The target is cell division protein ZapA, from Gammaproteobacteria.

Target sequence: MSRSKENKPIAVTILGEEYMVACAPDEEEELQASAQYLHQKMREIRTSGRIISNEHVAVMAALNITHEMLQAQAEKESVADDITPRLRSVREKVEAALNESNQLEL

Starting antibody Fv: VH: EVQLVESGGGLVQPGGSLRLSCAASGFTFSNNDMSWVRQAPGKGLEWVATILGLIPKTYYLDSVKGRFTISRDSSKNTLYLQMNSLRAEDTAVYYCAPDDTFGFQYWGQGTLVTVSS VL: DIQMTQSPSSLSASVGDRVTITCKASQNINKEVAWYQQKPGKAPKTLIYLASKLHTGVPSRFSGSGSGTDFTLTISSLQPEDFATYFCLQYYNWFPTFGQGTKVEIK

The two are predicted to dock like this:
Amino acid sequence: MSRSKENKPIAVTILGEEYMVACAPDEEEELQASAQYLHQKMREIRTSGRIISNEHVAVMAALNITHEMLQAQAEKESVADDITPRLRSVREKVEAALNESNQLEL
Amino acid sequence: EVQLVESGGGLVQPGGSLRLSCAASGFTFSNNDMSWVRQAPGKGLEWVATILGLIPKTYYLDSVKGRFTISRDSSKNTLYLQMNSLRAEDTAVYYCAPDDTFGFQYWGQGTLVTVSS
Amino acid sequence: DIQMTQSPSSLSASVGDRVTITCKASQNINKEVAWYQQKPGKAPKTLIYLASKLHTGVPSRFSGSGSGTDFTLTISSLQPEDFATYFCLQYYNWFPTFGQGTKVEIK
Repeated sequence: MSRSKENKPIAVTILGEEYMVACAPDEEEELQASAQYLHQKMREIRTSGRIISNEHVAVMAALNITHEMLQAQAEKESVADDITPRLRSVREKVEAALNESNQLEL
Repeated sequence: EVQLVESGGGLVQPGGSLRLSCAASGFTFSNNDMSWVRQAPGKGLEWVATILGLIPKTYYLDSVKGRFTISRDSSKNTLYLQMNSLRAEDTAVYYCAPDDTFGFQYWGQGTLVTVSS
Repeated sequence: DIQMTQSPSSLSASVGDRVTITCKASQNINKEVAWYQQKPGKAPKTLIYLASKLHTGVPSRFSGSGSGTDFTLTISSLQPEDFATYFCLQYYNWFPTFGQGTKVEIK
């Protein structure tokens, strides 16, 4: 019995080369977006005016994307820290309001 | 099928302003990089500006930087080029094109901008 | 800035001739070259991308070759509808540049 959803090869182009990437059918749009993002970053490195190999461009793009990812994770943690006390404060105000309403109904 | 329709061209005096539009359909507009390319009468093709789809970044030809602004409205699938401080050398047919990993695969019909006293 | 030097600027040829147009890049641009055909009063049409790949619907008499700095567009047997101007483009970085164009005239 075969799987009901099987990966299929999807072509992505990176720095003028096609790569066949195994991809679940419902993930194809995300894969193409990821390939486009990587392409944009690699092309940006080439725009710096340095003549460098595709391997070097790929490594630099990976470092830049990794840095962006780590920055995004750090910001997400900071936002979560700020939001939790606010949510607690709002919950406390709502609970106080509900307690007053219940007493009036009684 | 990809369709691109430029509009907003016309006759304008030097120092004037004009806004070009490009209505796009047949592809995922918000993910695609978009470019303007121009061609002066009887001359070759010249890239003008690009706006990226996934990264909020723009690139400009040096001679138009500071005078032209590329922008997009993804809710209307429309690309714009705001052209200020126009000069005679900006006279050209302006094409819009998706800028994908294979260069400019599809082109609109173009809109003519004439900058003349 | 990457310069694309296209040659010749113009040529005249007879139906059935083999036509060759070249572009030279001022630096290595791998295979990120496209070729366009433009007829009078019309927008450009894509012929070739990635130096050698035919765009959908392009007749097989068109071919592209090259890598690095030297690129060639070939029309193996010129047809009357091939009267046009041809442009190369590098899209190696975010400052794409065109060759100056080659006008092909049919005798």

All structures and binding outcomes here are computational predictions, and none has been measured.

Problem: Numbering runs sequentially along each chain, with H: and L: marking the antibody's heavy and light chains and target residues unprefixed. The first candidate combines H:Leu52→Tyr in CDR-H2 with L:Lys31→Gln in CDR-L1. The leucine packs against Gln40, and the lysine grazes Gly16. How does it compare with the starting design?

Solution: It ranks lower, and no reliable pose emerges. Tyrosine may be too bulky beside Gln40, but either mutation could be responsible. The starting design remains the incumbent.

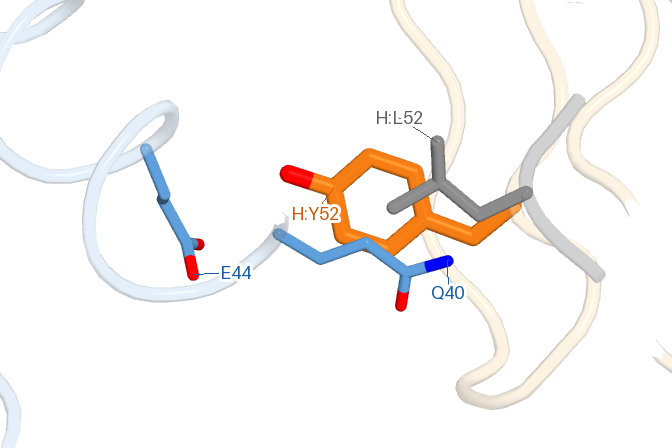
H:Leu52→Tyr near Gln40 and Glu44, with the old side chain gray, the new one orange and target residues blue. These views use one predicted model apiece and draw its polar contacts as dashes; the text follows the consensus of the predictions, so the two can differ.

Problem: L:Leu50 in CDR-L2 rests on Gly16, while L:Tyr91 in CDR-L3 brushes Arg43. What follows from L:Leu50→Ile with L:Tyr91→Lys?

Solution: Computed binding drops sharply, and the antibody cannot be placed with confidence. A lysine near Arg43 could bring like charges together, though the isoleucine may also fit poorly.

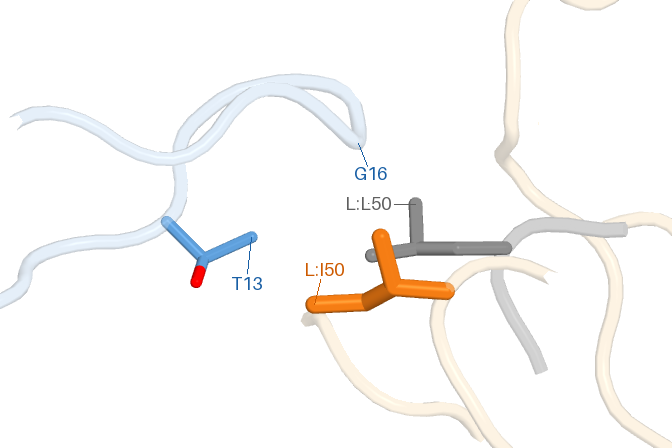
L:Leu50→Ile with Thr13 and Gly16.

Problem: H:Thr101 in CDR-H3 packs against Thr13 and His39. L:Asn93 in CDR-L3 makes a backbone hydrogen bond to Arg43 and lies against Arg46 and Thr47. How does H:Thr101→Phe plus L:Asn93→Asp fare?

Solution: This candidate underperforms badly in silico and yields no dependable pose. The phenyl ring might crowd threonine's space, or the aspartate might be costly to bury.

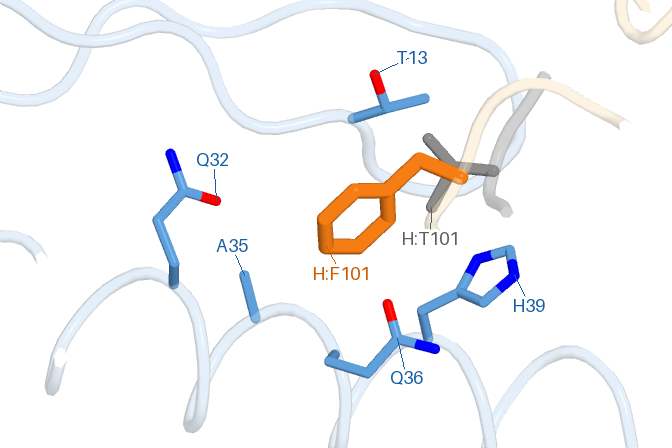
H:Thr101→Phe among Thr13, Gln36 and His39.

Problem: The next candidate pairs H:Thr101→Asn, at the same Thr13 and His39 contact, with L:Trp94→Val in CDR-L3. The tryptophan covers Gln40, Arg43 and Glu44, and its backbone hydrogen-bonds to Thr47. What happens?

Solution: The modelled interaction gets stronger, and this becomes the incumbent. H:Asn101 keeps both contacts and adds a hydrogen bond to His39. L:Val94 packs on Arg43 and Thr47, preserving the backbone bond, while H:Tyr59 gains a hydrogen bond to Glu44. The added polar contacts may explain the gain, but neither mutation can be credited alone.

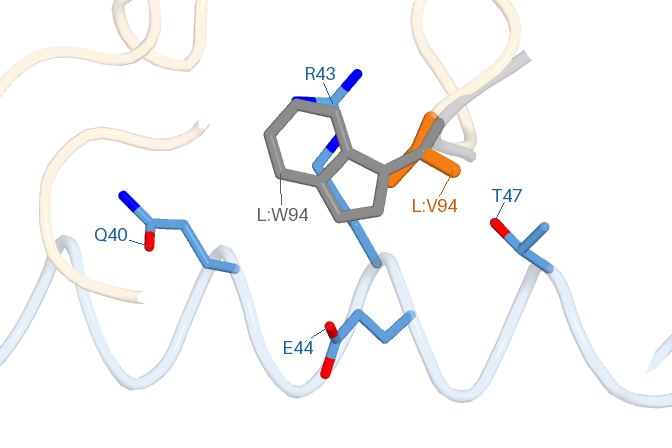
L:Trp94→Val beside Gln40, Arg43, Glu44 and Thr47.

Problem: L:Glu32 in CDR-L1 packs against Leu15, hydrogen-bonds to the Gly16 backbone and forms a salt bridge with Arg46. What does L:Glu32→Lys do alongside L:Tyr91→Trp, at the faint Arg43 contact?

Solution: The pair ranks far worse, with no trustworthy pose. Charge reversal probably turns attraction to Arg46 into repulsion, and the larger ring could add crowding.

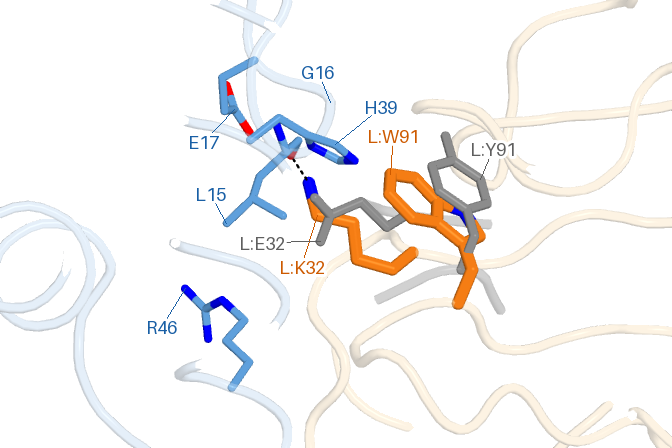
L:Glu32→Lys and L:Tyr91→Trp near Leu15, Gly16, His39 and Arg46.

Problem: H:Gly53 in CDR-H2 just reaches Gln40. L:Tyr92 in CDR-L3 lies against Arg46 and hydrogen-bonds to it through its backbone. Where does H:Gly53→Asp with L:Tyr92→Thr rank?

Solution: It falls far below the incumbent, and its pose is unresolved. Threonine offers Arg46 less surface than a ring, and aspartate may not fit in glycine's place.

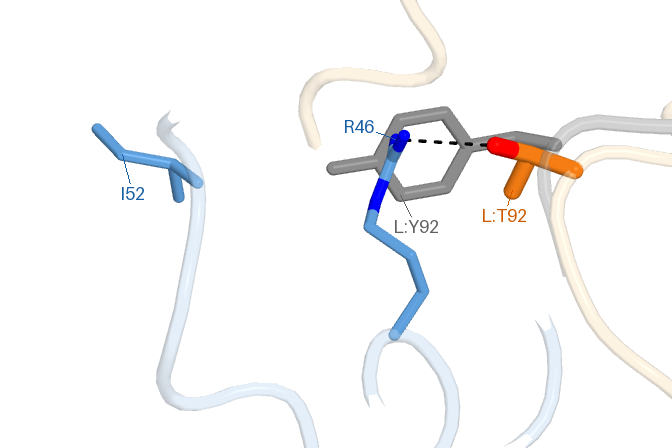
L:Tyr92→Thr with Arg46 and Ile52.

Problem: L:Glu32→Phe alone replaces the residue contacting Leu15, Gly16 and Arg46. What is the effect?

Solution: Computed binding is essentially unchanged, so the incumbent stays. The salt bridge and hydrogen bond disappear, and the ring packs against Arg46. Aromatic contact with arginine plausibly makes up for the loss.

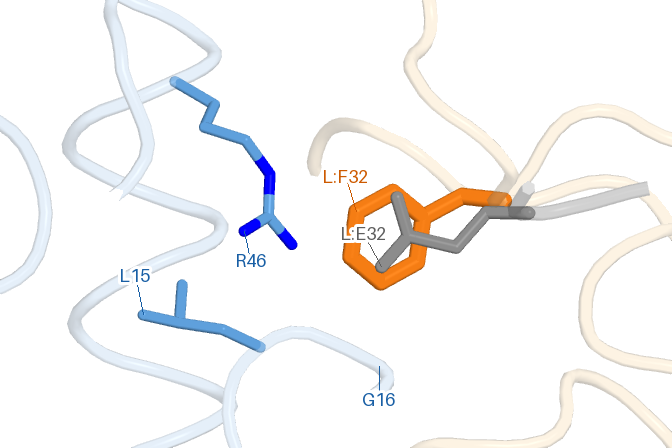
L:Glu32→Phe beside Leu15, Gly16 and Arg46.

Problem: H:Asp99 in CDR-H3 forms a salt bridge with Arg43, as L:Glu32 does with Arg46. How do H:Asp99→Ser and L:Glu32→Leu perform together?

Solution: The modelled interaction gets weaker. Serine only skims Gln36, and leucine packs on Leu15 and Gly16 but misses Arg46. L:Lys31 gains a hydrogen bond to the Gly16 backbone, while L:Tyr92 loses its own to Arg46. Loosening the hold on both arginines is the likely cost.

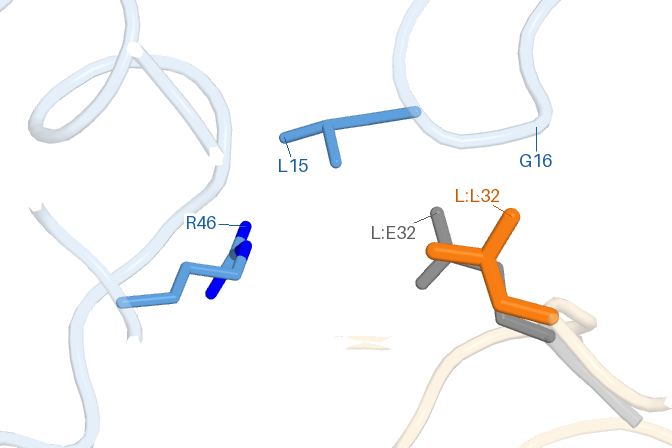
L:Glu32→Leu beside Leu15, Gly16 and Arg46.

Problem: H:Gly53→Glu, by itself, puts a side chain where glycine grazes Gln40. How does the candidate respond?

Solution: Computed binding goes down steeply, and no convincing pose is found. Together with the aspartate candidate, this suggests that the loop needs glycine's small size or backbone freedom, or tolerates no negative charge here.

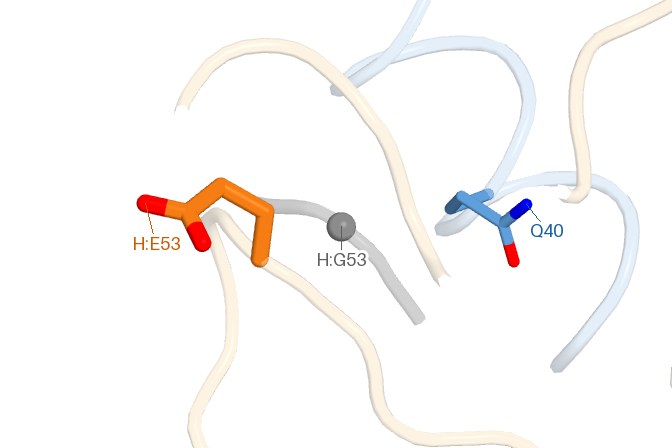
H:Gly53→Glu next to Gln40.

Problem: H:Leu52→Val shortens a side chain that packs against Gln40. Does it matter?

Solution: The candidate ranks about level and is not carried forward. Valine still meets Gln40. L:Asn30 gains a hydrogen bond to the Leu15 backbone and L:Asn93 packs on Arg46, but H:Asp33 loses Gln40 and H:Ile55 loses Lys41. These shifts seem to cancel.

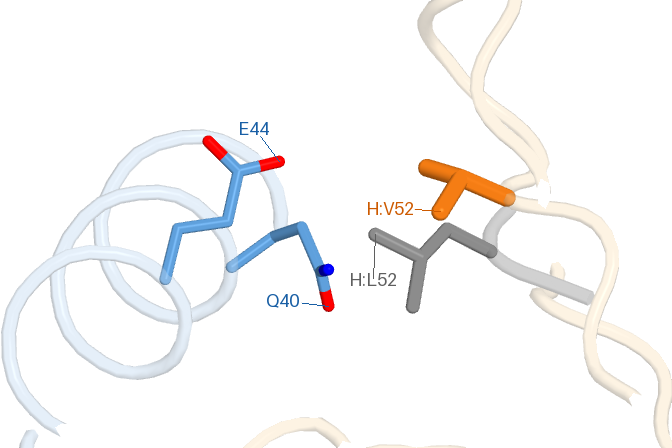
H:Leu52→Val near Gln40 and Glu44.

Problem: H:Asn31 in CDR-H1 lightly touches Ala33, Gln36 and Gln40. What comes of H:Asn31→Lys together with L:Glu32→Phe, at the Leu15, Gly16 and Arg46 contact?

Solution: This candidate outperforms the incumbent in silico and replaces it. Phenylalanine packs on Leu15 and Arg46, lysine grazes Glu29 and Ala33, and H:Asn101 loses its hydrogen bond to His39. Since phenylalanine alone was neutral, lysine appears to help, alone or in combination. Attraction to Glu29 is possible, but such faint contacts hardly explain the gain.

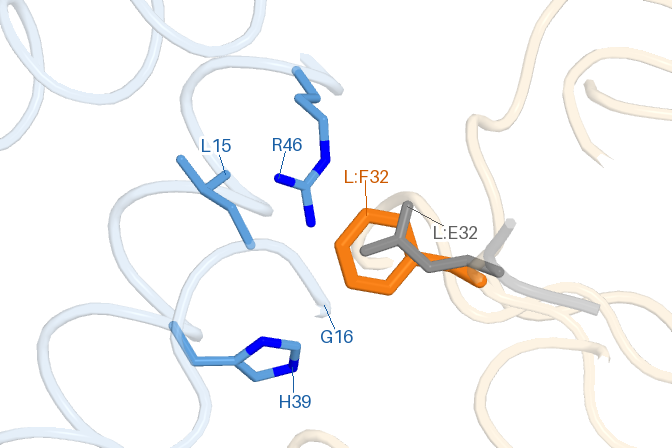
L:Glu32→Phe with Leu15, Gly16, His39 and Arg46.

Problem: H:Asp100 in CDR-H3 brushes Gln36 and His39, and L:Phe32 now rests on Leu15 and Arg46. What about H:Asp100→Gly with L:Phe32→His?

Solution: The modelled interaction becomes much weaker. Histidine packs on Leu15 and hydrogen-bonds to its backbone but loses Arg46, while glycine skims His39 and Arg43. The missing arginine contact may matter, as may a more flexible CDR-H3.

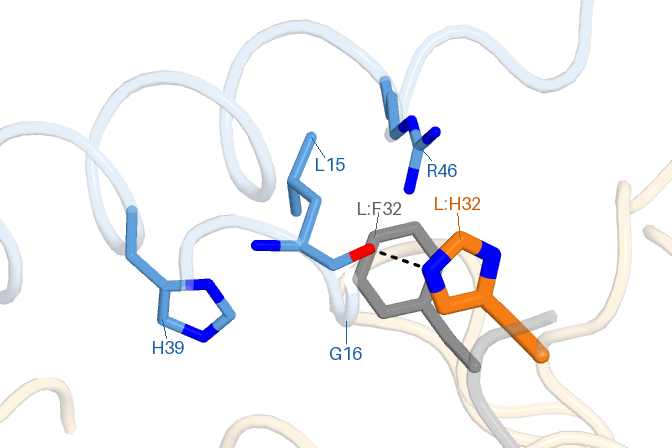
L:Phe32→His with Leu15, Gly16, His39 and Arg46.

Problem: In the incumbent, L:Val94 packs against Arg43, Glu44 and Thr47, with a backbone hydrogen bond to Thr47. What does L:Val94→Tyr bring?

Solution: Computed binding goes up, making this the incumbent. Tyrosine keeps the same partners while the heavy chain's contacts shift. The backbones of H:Lys31 and H:Leu54 gain hydrogen bonds to Gln40, and H:Leu54 packs on Gln36. Hydrogen bonds from H:Thr28 to Glu29 and H:Asp33 to Gln36 vanish, as does H:Leu52's packing on Gln40. Tyrosine may fill the site better than valine without tryptophan's bulk.

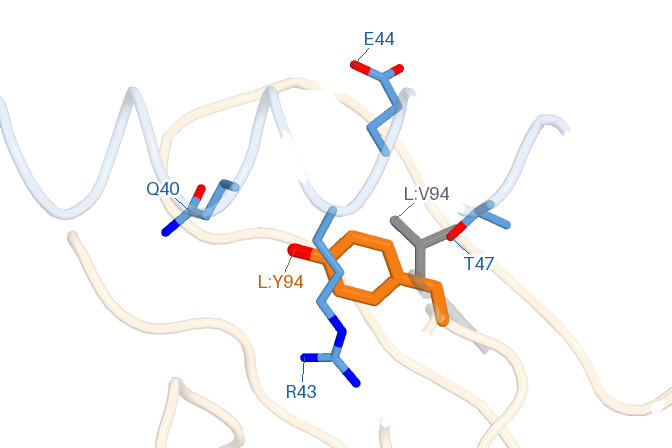
L:Val94→Tyr beside Gln40, Arg43, Glu44 and Thr47.

Problem: H:Phe29 in CDR-H1 has no consistent target contact, whereas L:Asn93 packs on Thr47 and hydrogen-bonds to Arg43 through its backbone. How does H:Phe29→Ile plus L:Asn93→Gly rank?

Solution: It ranks much lower. Isoleucine likewise makes no lasting contact, and glycine keeps the backbone bond but loses Thr47. H:Ile55 gains a backbone bond to Gln40, yet H:Lys31 loses Ala33 and Gln40, and H:Tyr59 loses Thr47. Either mutation could unsettle its loop, since phenylalanine at this position usually supports CDR-H1 from within.

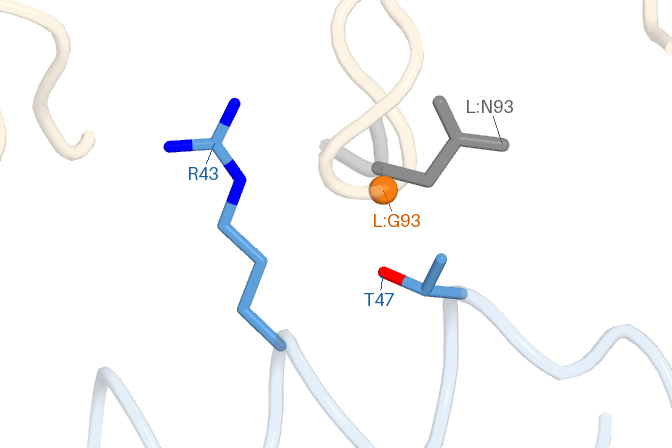
L:Asn93→Gly near Arg43 and Thr47.

Problem: L:Lys31 now packs on Gly16, hydrogen-bonds to its backbone and forms a salt bridge with Glu17. What does L:Lys31→Tyr change?

Solution: The ranking holds roughly steady, and lysine is retained. Tyrosine packs on Gly16 and hydrogen-bonds to Glu17, which apparently serves about as well.

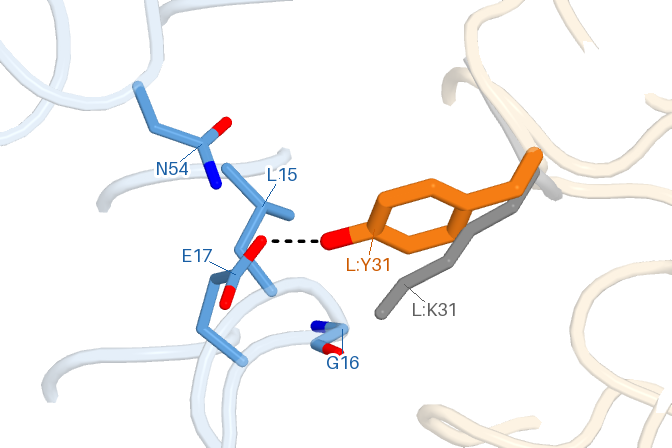
L:Lys31→Tyr with Leu15, Gly16, Glu17 and Asn54.

The best design overall carries H:Asn31→Lys, H:Thr101→Asn, L:Glu32→Phe and L:Trp94→Tyr. It ranks far better than the start, with a moderately confident predicted interface.

Final sequence: VH: EVQLVESGGGLVQPGGSLRLSCAASGFTFSKNDMSWVRQAPGKGLEWVATILGLIPKTYYLDSVKGRFTISRDSSKNTLYLQMNSLRAEDTAVYYCAPDDNFGFQYWGQGTLVTVSS VL: DIQMTQSPSSLSASVGDRVTITCKASQNINKFVAWYQQKPGKAPKTLIYLASKLHTGVPSRFSGSGSGTDFTLTISSLQPEDFATYFCLQYYNYFPTFGQGTKVEIK

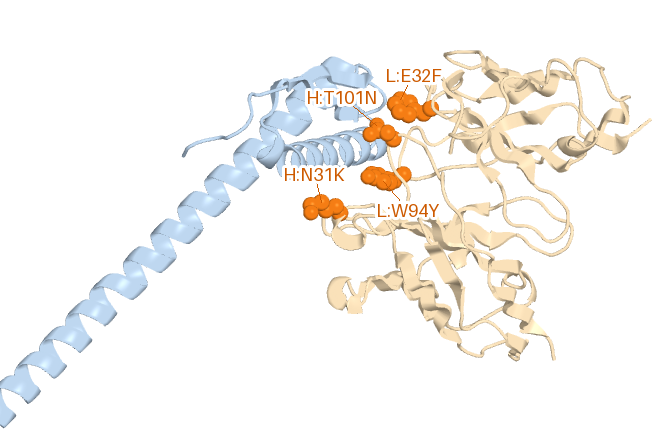
The whole final complex, with the target pale blue, the binder pale orange and side chains that differ from the start as orange spheres.

The predictions favor a binder that holds both the target helix from Gln36 to Thr47 and the strand and loop from Thr13 to Glu17. Along the helix, hydrophobic H:Leu54 and H:Ile55 cover Tyr37 and Gln40, H:Asp33 hydrogen-bonds to Gln40, and H:Lys31 rests on Ala33. Arg43 pairs with acidic H:Asp99, and Arg46 with the rings of L:Phe32 and L:Tyr92, though glutamate can also serve at L:32. Tyrosine is preferred to valine at L:94, beside L:Asn93 and L:Phe95 on Thr47.

Toward the strand, the models favor a compact polar residue at H:101, where asparagine hydrogen-bonds to His39 and the backbone of Thr13, Leu15 and Gly16. H:Phe102 and L:Leu50 add packing, and either lysine or tyrosine at L:31 engages Glu17.

The clearest thing to avoid is an acidic replacement for H:Gly53. On the evidence of paired mutations only, the predictions also discourage lysine near the target's arginines, giving up contact with those arginines, bulky rings at H:52 or H:101, and glycine at H:100 or L:93.